How does a binder grip a helical surface where oily leucine and methionine side chains sit among charged ones? It must cover the nonpolar patch without stranding those charges away from water or a partner. That is the problem posed here by an Hpt domain-containing protein from an unclassified Edaphobacter.

The target sequence, possibly one domain of the protein: MTNYSMTPISQPDPEIFALLEDLWKRHLPVTRERLDLLQQAVQMAVAGSLDETKRDEAQTVAHKLAGNLGMFGYREAGEIAGEIEHHFKTLVPSAANELSTYMQRLLASLDGHI

The starting binder, a nanobody: QVQLVETGGGSVQAGDSLTLSCAASERIDRAEYMGWYRQVPGKEREPVAALLWDGGKKNYADSVEGRFTISRDNAKNTMYLRMSSLKPEDTAVYYCAALRTESPNNVDNYWGQGTQVTVSS

Predicted starting complex, target first:
Amino acid sequence: MTNYSMTPISQPDPEIFALLEDLWKRHLPVTRERLDLLQQAVQMAVAGSLDETKRDEAQTVAHKLAGNLGMFGYREAGEIAGEIEHHFKTLVPSAANELSTYMQRLLASLDGHI
Amino acid sequence: QVQLVETGGGSVQAGDSLTLSCAASERIDRAEYMGWYRQVPGKEREPVAALLWDGGKKNYADSVEGRFTISRDNAKNTMYLRMSSLKPEDTAVYYCAALRTESPNNVDNYWGQGTQVTVSS
């Protein structure tokens, strides 16, 4: 039970998430763009080339993802995005590999849904 | 920047009614979606009621169907959750949420800070 469809697989969906499925699909391009931005920022952090402007942008995007994913029923993904936001907020060079691990988990949690 | 503030929570007895309010600090009348969620400590936050802006379509979690009603007052920039026939199982922190398209490629979500509802048997 590591991946979710637009409708959560592991339990009966509340009818509310069925109502939201069209909105989720409509905004998938924005979600993908945010994930791409985060992945690029994580790669820059690992390479030691992430500047403060891009760090702040990544933090903001992670924040938006966390709330958005939770709203659409992707609870685990939303929590992971929140951890990514936290790590960008207080980023030190030695934490870049931890960020990479969280990013891999985020993408895995959404596999088949994006 | 939109902020959502929940009010109306409190402690009541089983069978009582409460109405929660979610006031927005800025205009939210063009939000695509507004909803109520609840969270019992140690459990996942779950959706309770949803309202789509266009056409006013509403939906409810099975556990509250027939007892809870979501509504909005555009003039007051406020959403409501009317809860009747409350049960101890309805005890939770209740959050309101909104999804608003700021531009074609920018969709923002907003969450309130939560209000406690406690239902004693």
């Amino acid at each position: 039970m590591t991946n979710y469809s637009m409708t959560p697989i592991s339990q009966p969906d509340p009818e509310i998430f069925a109502l939201l499925e069209d909105l989720w699909k409509r905004h998938l391009p924005v979600t993908r763009e945010r994930l791409d931005l985060l992945q690029q920022a994580v790669q820059m952090a690992v390479a030691g080339s992430l500047d403060e402007t891009k760090r702040d942008e990544a933090q903001t995007v992670a924040h938006k993802l966390a709330g958005n994913l939770g709203m659409f029923g992707y609870r685990e993904a939303g929590e992971i995005a929140g951890e990514i936001e936290h790590h960008f907020k207080t980023l030190v060079p030695s934490a870049a590999n931890e960020l990479s691990t969280y990013m891999q988990r985020l993408l895995a949690s959404l596999d088949g849904h994006i | 920047q939109v902020q959502l503030v929940e009010t109306g929570g409190g402690s009541v007895q089983a069978g009582d009614s409460l109405t929660l309010s979610c006031a927005a600090s800025e205009r939210i009348d063009r939000a695509e979606y507004m909803g109520w969620y609840r969270q019992v400590p140690g459990k996942e936050r779950e959706p309770v009621a949803a309202l789509l802006w266009d056409g006013g379509k509403k939906n409810y979690a099975d556990s509250v169907e027939g007892r809870f009603t979501i509504s909005r007052d555009n003039a007051k920039n406020t959403m409501y959750l009317r809860m009747s026939s409350l049960k101890p199982e309805d005890t939770a922190v209740y959050y309101c949420a909104a999804l608003r398209t700021e531009s074609p490629n920018n969709v923002d979500n907003y969450w309130g800070q939560g209000t406690q509802v406690t239902v004693s048997s």

Numbering runs sequentially along each chain, without an antibody scheme. All structures and binding effects here are computed, and none is measured. Each candidate is compared with the parent sequence, the best design so far, and its replacements carry forward only if it comes out ahead.

Q: What does asparagine 106 to tyrosine do in the binder's CDR3 loop?

A: The candidate comes out about level in the prediction. Asn106 only grazes the target's Arg34 and Lys64, whereas tyrosine hydrogen-bonds to both, so added bonds need not bring a gain.

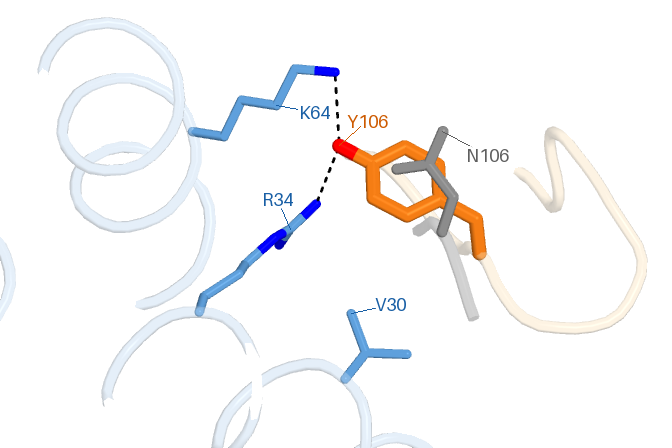
Asparagine 106 to tyrosine, with the old side chain gray, the new one orange, and target Val30, Arg34 and Lys64 blue. Each close-up shows one of several predicted models, with close polar atoms joined by dashes; the text follows the consensus of the predictions, so the two can differ.

Q: What about glutamate 32 to glutamine, in CDR1?

A: This is expected to be a far weaker binder. Glu32 rests against target Leu23, forms a salt bridge with Arg26 and hydrogen-bonds to His27, while the candidate cannot be placed reliably. Glutamine is similar in shape but neutral, suggesting that the charge matters.

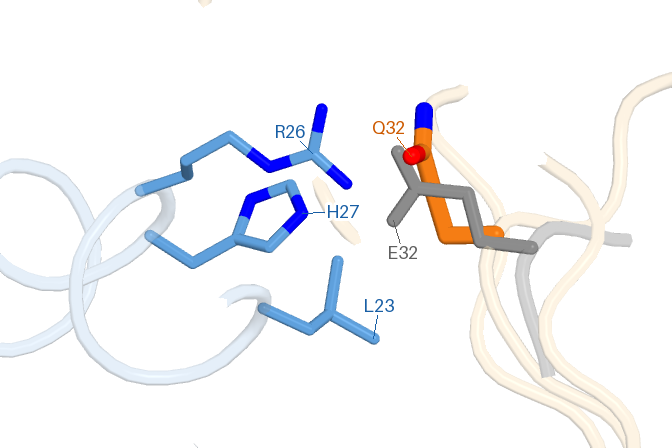
Glutamate 32 to glutamine, beside target Leu23, Arg26 and His27.

Q: How does leucine 52 to methionine in CDR2 fare alongside alanine 97 to isoleucine, asparagine 105 to glutamine and aspartate 108 to glutamate in CDR3?

A: The set underperforms badly in silico, leaving no dependable pose. In the parent sequence, Leu52 contacts target Leu19 and Asp108 pairs with target Arg34 and Lys64; the other two scarcely reach the target. No single replacement can be blamed.

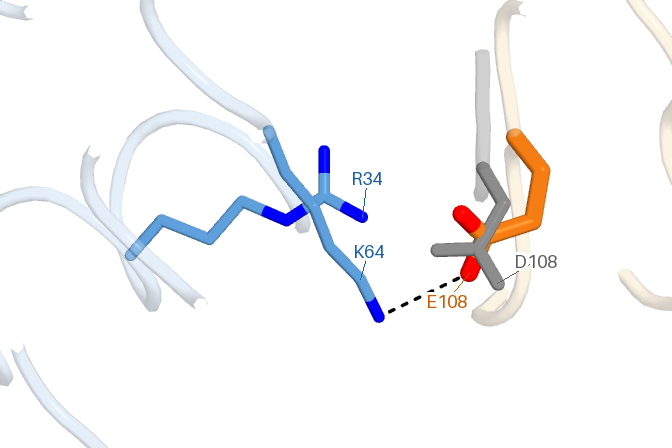
Aspartate 108 to glutamate, with target Arg34 and Lys64.

Q: What follows from asparagine 105 to threonine?

A: Predicted binding is essentially unchanged. Asn105 skims target Val30 and Glu33, and threonine skims only Val30. Neither small polar side chain appears to contribute much.

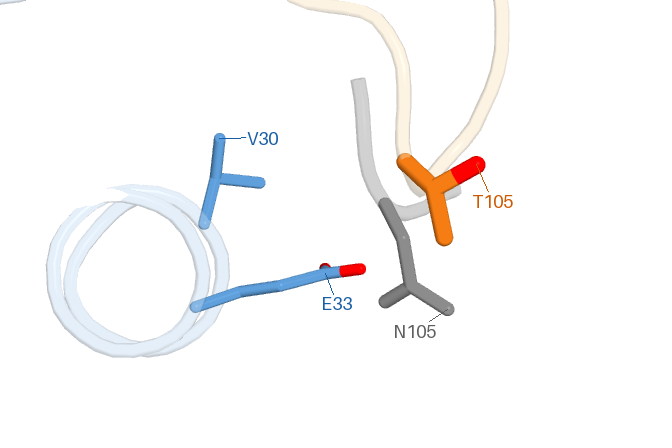
Asparagine 105 to threonine, near target Val30 and Glu33.

Q: And asparagine 109 to glutamate, further along CDR3?

A: It comes out behind in the prediction. Asn109 lies against target Gly67, Asn68 and Met71, hydrogen-bonding to the Asn68 backbone. Glutamate keeps those neighbours and adds a salt bridge to target Arg34, but accommodating a longer, charged side chain may cost more than the bridge returns.

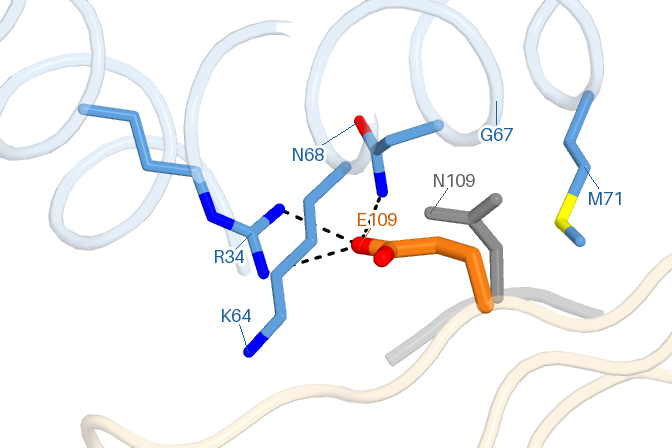
Asparagine 109 to glutamate, among target Arg34, Lys64, Gly67, Asn68 and Met71.

Q: What happens with tyrosine 33 to arginine, leucine 99 to phenylalanine, asparagine 106 to glycine and asparagine 109 to aspartate?

A: A much weaker binder is expected, and its placement is uncertain. The binder's Tyr33, in CDR1, normally covers target Leu20, Leu23 and Met71, and its Leu99 also meets that methionine. Arginine plausibly suits this oily patch poorly, though its effect is not isolated.

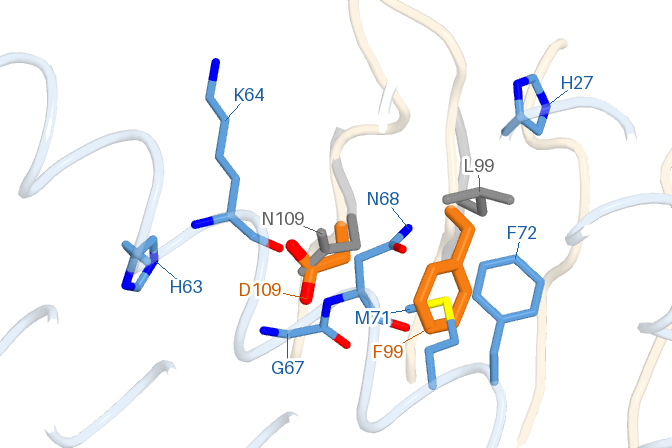
Asparagine 109 to aspartate and leucine 99 to phenylalanine, overlaid on the parent's pose near target His27, Asn68, Met71 and Phe72.

Q: How does aspartate 108 to tyrosine fare?

A: It falls far behind in the prediction. Aspartate forms salt bridges with target Arg34 and Lys64, which a bulky, neutral ring cannot replace. That may be why no convincing complex emerges.

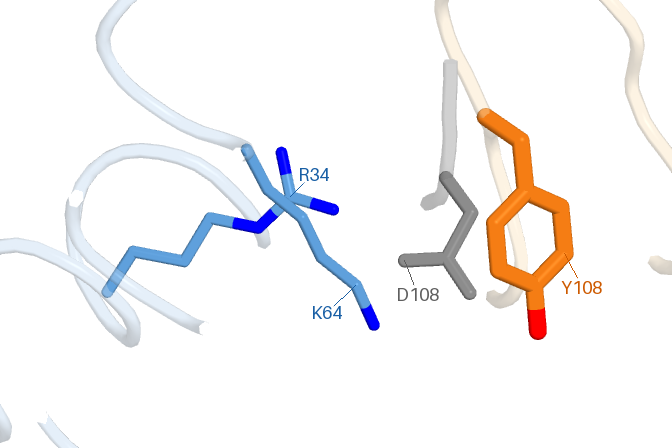
Aspartate 108 to tyrosine, facing target Arg34 and Lys64.

Q: What does asparagine 109 to glycine do?

A: It outperforms in silico and becomes the parent sequence. The side-chain contacts vanish, but the backbones of binder Gly109 and Val107 hydrogen-bond to target Asn68. Binder Ala50 and Ala97 now meet target Leu19 and Met71 respectively, although Asp108 loses its bridge to target Lys64. Removing the side chain may let the nanobody settle closer.

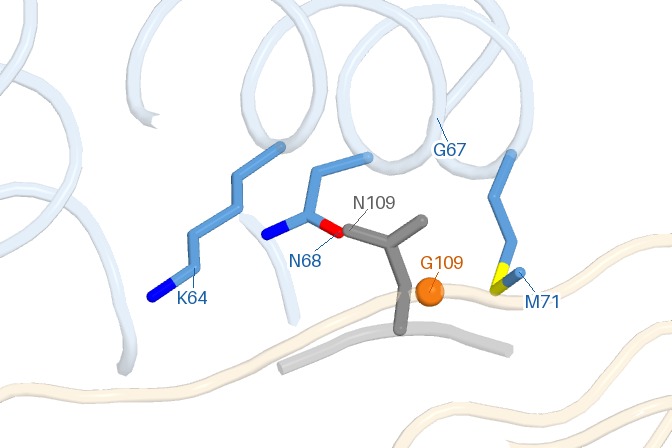
Asparagine 109 to glycine, beside target Lys64, Gly67, Asn68 and Met71.

Q: What about asparagine 105 to arginine?

A: This is expected to be a stronger binder, and it is kept. Where asparagine hardly reaches the target, the long, positive arginine lies against target Glu33 and forms a salt bridge. Binder Asp108 also regains its bridge to target Lys64, and either pairing may help.

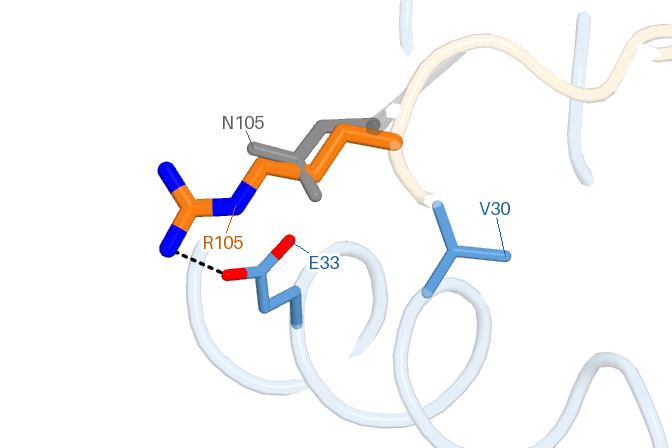
Asparagine 105 to arginine, with target Val30 and Glu33.

Q: What comes of tryptophan 53 to valine and asparagine 59 to arginine in CDR2, plus valine 107 to proline and aspartate 108 to glutamate in CDR3?

A: The candidate comes out ahead in the prediction, and all four carry forward. Position 53 has no lasting target contact either way. Arg59 keeps the contacts with target Glu15, Ile16 and Leu19 and adds a salt bridge to Glu15. Pro107 retains the backbone hydrogen bonds and now also rests against target Arg34, while Glu108 bridges only to target Lys64. Binder Asn106 gains hydrogen bonds to both of those basic residues, and Arg105 loses its bridge to target Glu33. The credit belongs to the set.

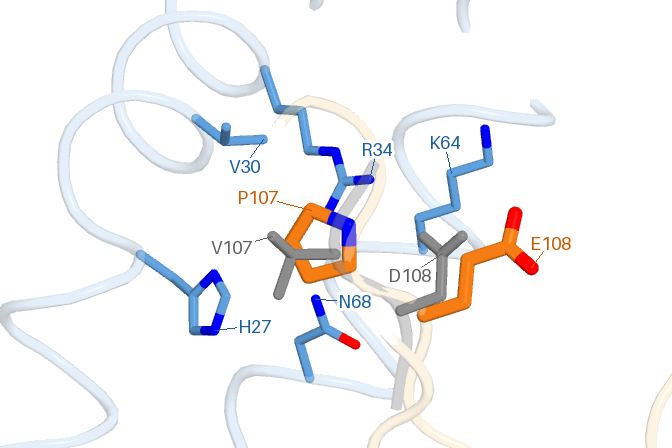
Valine 107 to proline and aspartate 108 to glutamate, with target His27, Val30, Arg34, Lys64 and Asn68.

Q: How do tyrosine 33 to phenylalanine, arginine 59 to asparagine, arginine 105 to isoleucine and proline 107 to alanine perform?

A: They underperform sharply in silico. Phe33 keeps tyrosine's nonpolar contacts and position 105 stays peripheral. However, Asn59 trades the salt bridge to target Glu15 for a hydrogen bond, Ala107 covers less of the target, and binder Asn106 loses its hydrogen bonds. These losses may add up.

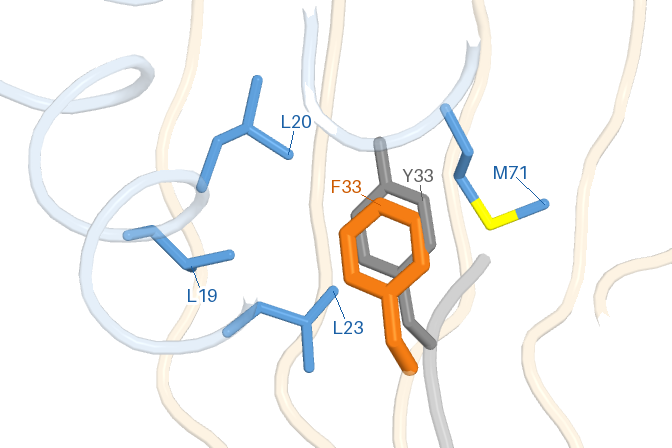
Tyrosine 33 to phenylalanine, against target Leu19, Leu20, Leu23 and Met71.

Q: What of glutamate 32 to aspartate, alanine 50 to leucine, threonine 101 to valine and glutamate 108 to isoleucine?

A: This is expected to be a much weaker binder. The shorter Asp32 keeps its polar bonds but no longer covers target Leu23, Val101 only brushes target His27, and Ile108 cannot form a salt bridge with target Lys64. Any of these could outweigh Leu50's added contact with target Leu20.

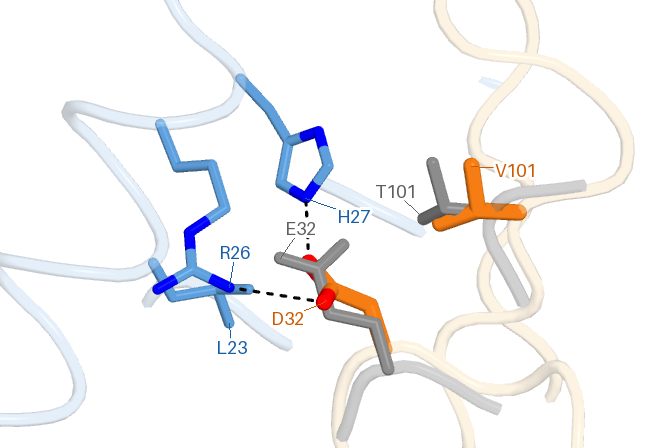
Glutamate 32 to aspartate and threonine 101 to valine, near target Leu23, Arg26 and His27.

Q: What does arginine 100 to tryptophan do in CDR3?

A: It roughly ties in silico, so arginine stays. Neither side chain holds a consistent target contact, which probably explains the indifference.

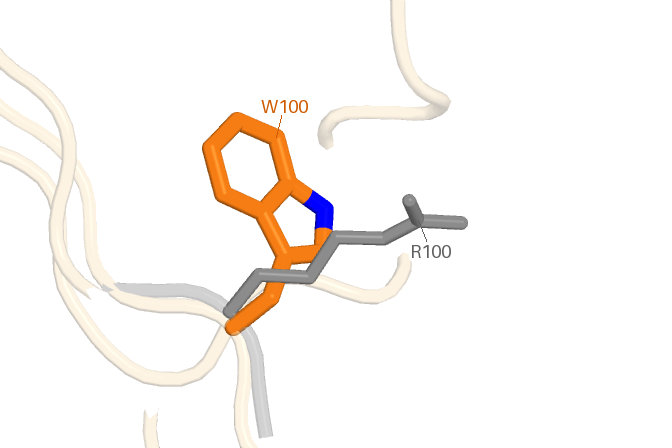
Arginine 100 to tryptophan, with no target residue near enough to draw.

Q: And asparagine 106 to valine?

A: It comes out behind in the prediction. Asn106 now hydrogen-bonds to target Arg34 and Lys64, which valine's side chain cannot do, and binder Pro107 also stops packing against that arginine. A polar group seems useful here.

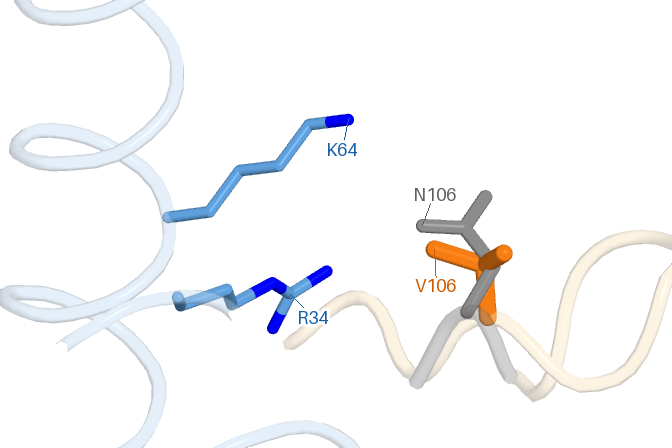
Asparagine 106 to valine, beside target Arg34 and Lys64.

Q: What happens with alanine 50 to valine, alanine 98 to serine, leucine 99 to valine and tyrosine 110 to lysine?

A: The candidate underperforms heavily in silico. The shorter Val99 gives up leucine's contacts with target Leu23 and Phe72, and Val50 loses target Leu19, while positions 98 and 110 remain marginal. Poorer nonpolar coverage is a plausible cause, though no replacement is tested alone.

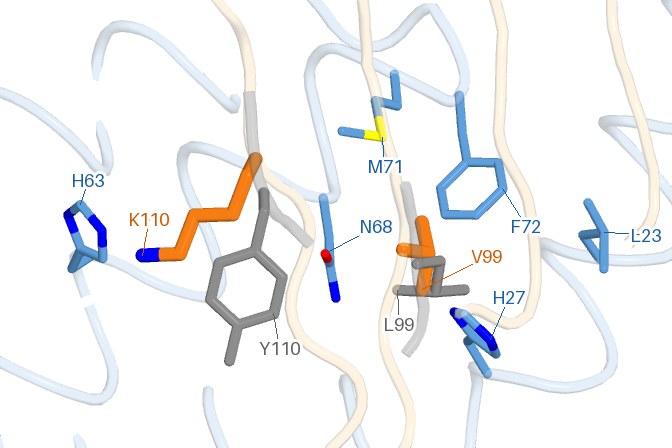
Leucine 99 to valine and tyrosine 110 to lysine, near target Leu23, His63, Met71 and Phe72.

Q: How about tyrosine 33 to phenylalanine, alanine 50 to tyrosine, leucine 52 to histidine and tyrosine 110 to lysine?

A: They land far behind in the prediction, without a trustworthy pose. Binder Tyr33, Ala50 and Leu52 all converge on target Leu19 in the parent sequence. A large ring at 50 or a polar one at 52 might disrupt that cluster.

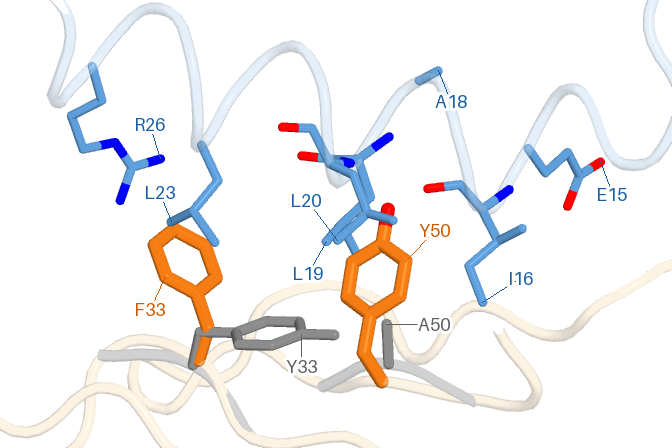
Tyrosine 33 to phenylalanine and alanine 50 to tyrosine, overlaid on the parent's pose near target Ile16, Leu19, Leu20 and Leu23.

Q: What results from tyrosine 33 to aspartate, alanine 98 to lysine, proline 107 to leucine and glycine 109 to lysine?

A: A far weaker binder is expected, with no reliable structure to explain why. Possibly aspartate brings charge onto the target leucines that Tyr33 covers, or lysine crowds the spot where Gly109 meets target Asn68.

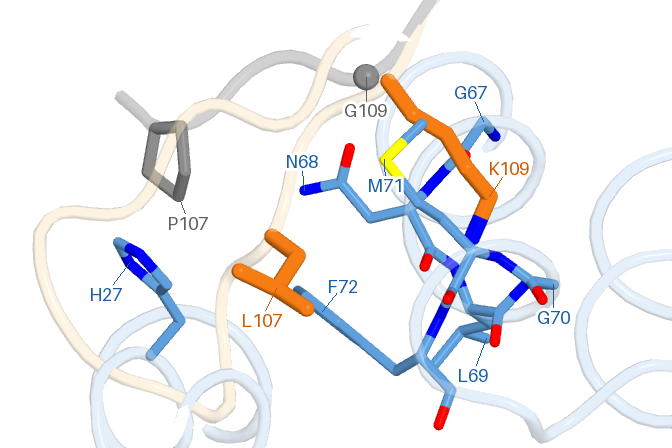
Proline 107 to leucine and glycine 109 to lysine, overlaid on the parent's pose near target His27, Gly67, Asn68 and Met71.

Q: How do alanine 98 to valine, threonine 101 to isoleucine, proline 107 to valine and glycine 109 to proline fare?

A: They underperform in silico. Position 98 stays marginal, Ile101 loses target His27, and Val107 keeps only that histidine. Pro109 touches more of the target but lacks a backbone NH, and neither 107 nor 109 still hydrogen-bonds to target Asn68. The extra packing apparently does not compensate.

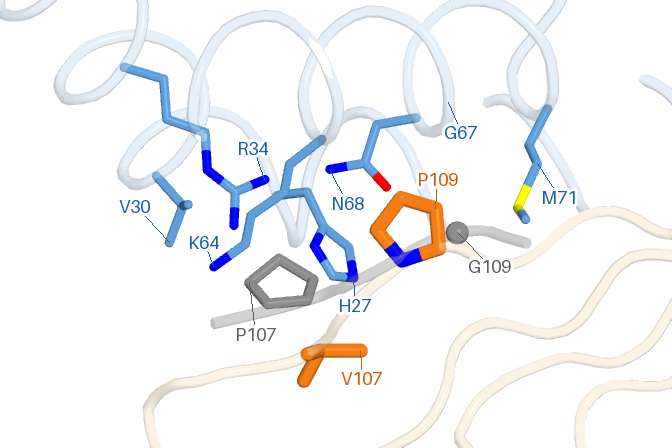
Proline 107 to valine and glycine 109 to proline, with target His27, Arg34, Lys64, Asn68 and Met71.

The best design overall carries Val53, Arg59, Arg105, Pro107, Glu108 and Gly109, and is expected to be a far stronger binder than the starting nanobody, with a confidently modelled interface.

Its sequence: QVQLVETGGGSVQAGDSLTLSCAASERIDRAEYMGWYRQVPGKEREPVAALLVDGGKKRYADSVEGRFTISRDNAKNTMYLRMSSLKPEDTAVYYCAALRTESPRNPEGYWGQGTQVTVSS

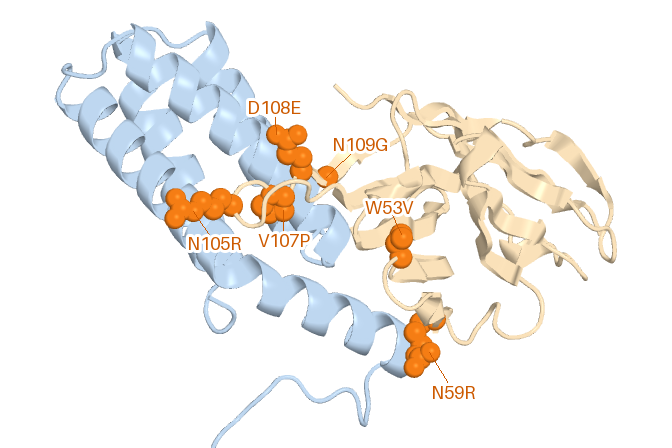
The whole final complex, with the target pale blue, the binder pale orange, and side chains that differ from the start as orange spheres.

Q: What does this target want from a binder?

A: The predictions favor nonpolar cover for target Ile16, Leu19, Leu20, Leu23, Met71 and Phe72, supplied by binder Tyr33, Ala50, Leu52 and Leu99 with framework Tyr37, Pro47 and Trp111. Around this core they favor complementary charges: binder Glu32 against target Arg26, and an acid at 108 against target Lys64. Binder Glu44 and Arg59 pair with target Arg75 and Glu15, though neither is tested alone. Arginine at 105 helps when introduced, but its bridge does not persist.

In CDR3, the predictions favor a hydrogen-bonding side chain at 106 and glycine at 109, with the backbone at 107 and 109 reaching target Asn68. They argue against neutralizing 32 or 108 and against bulk at 109. Less certainly, since the evidence comes from combined replacements, they disfavor charge at 33, larger residues at 50 and a shorter one at 99.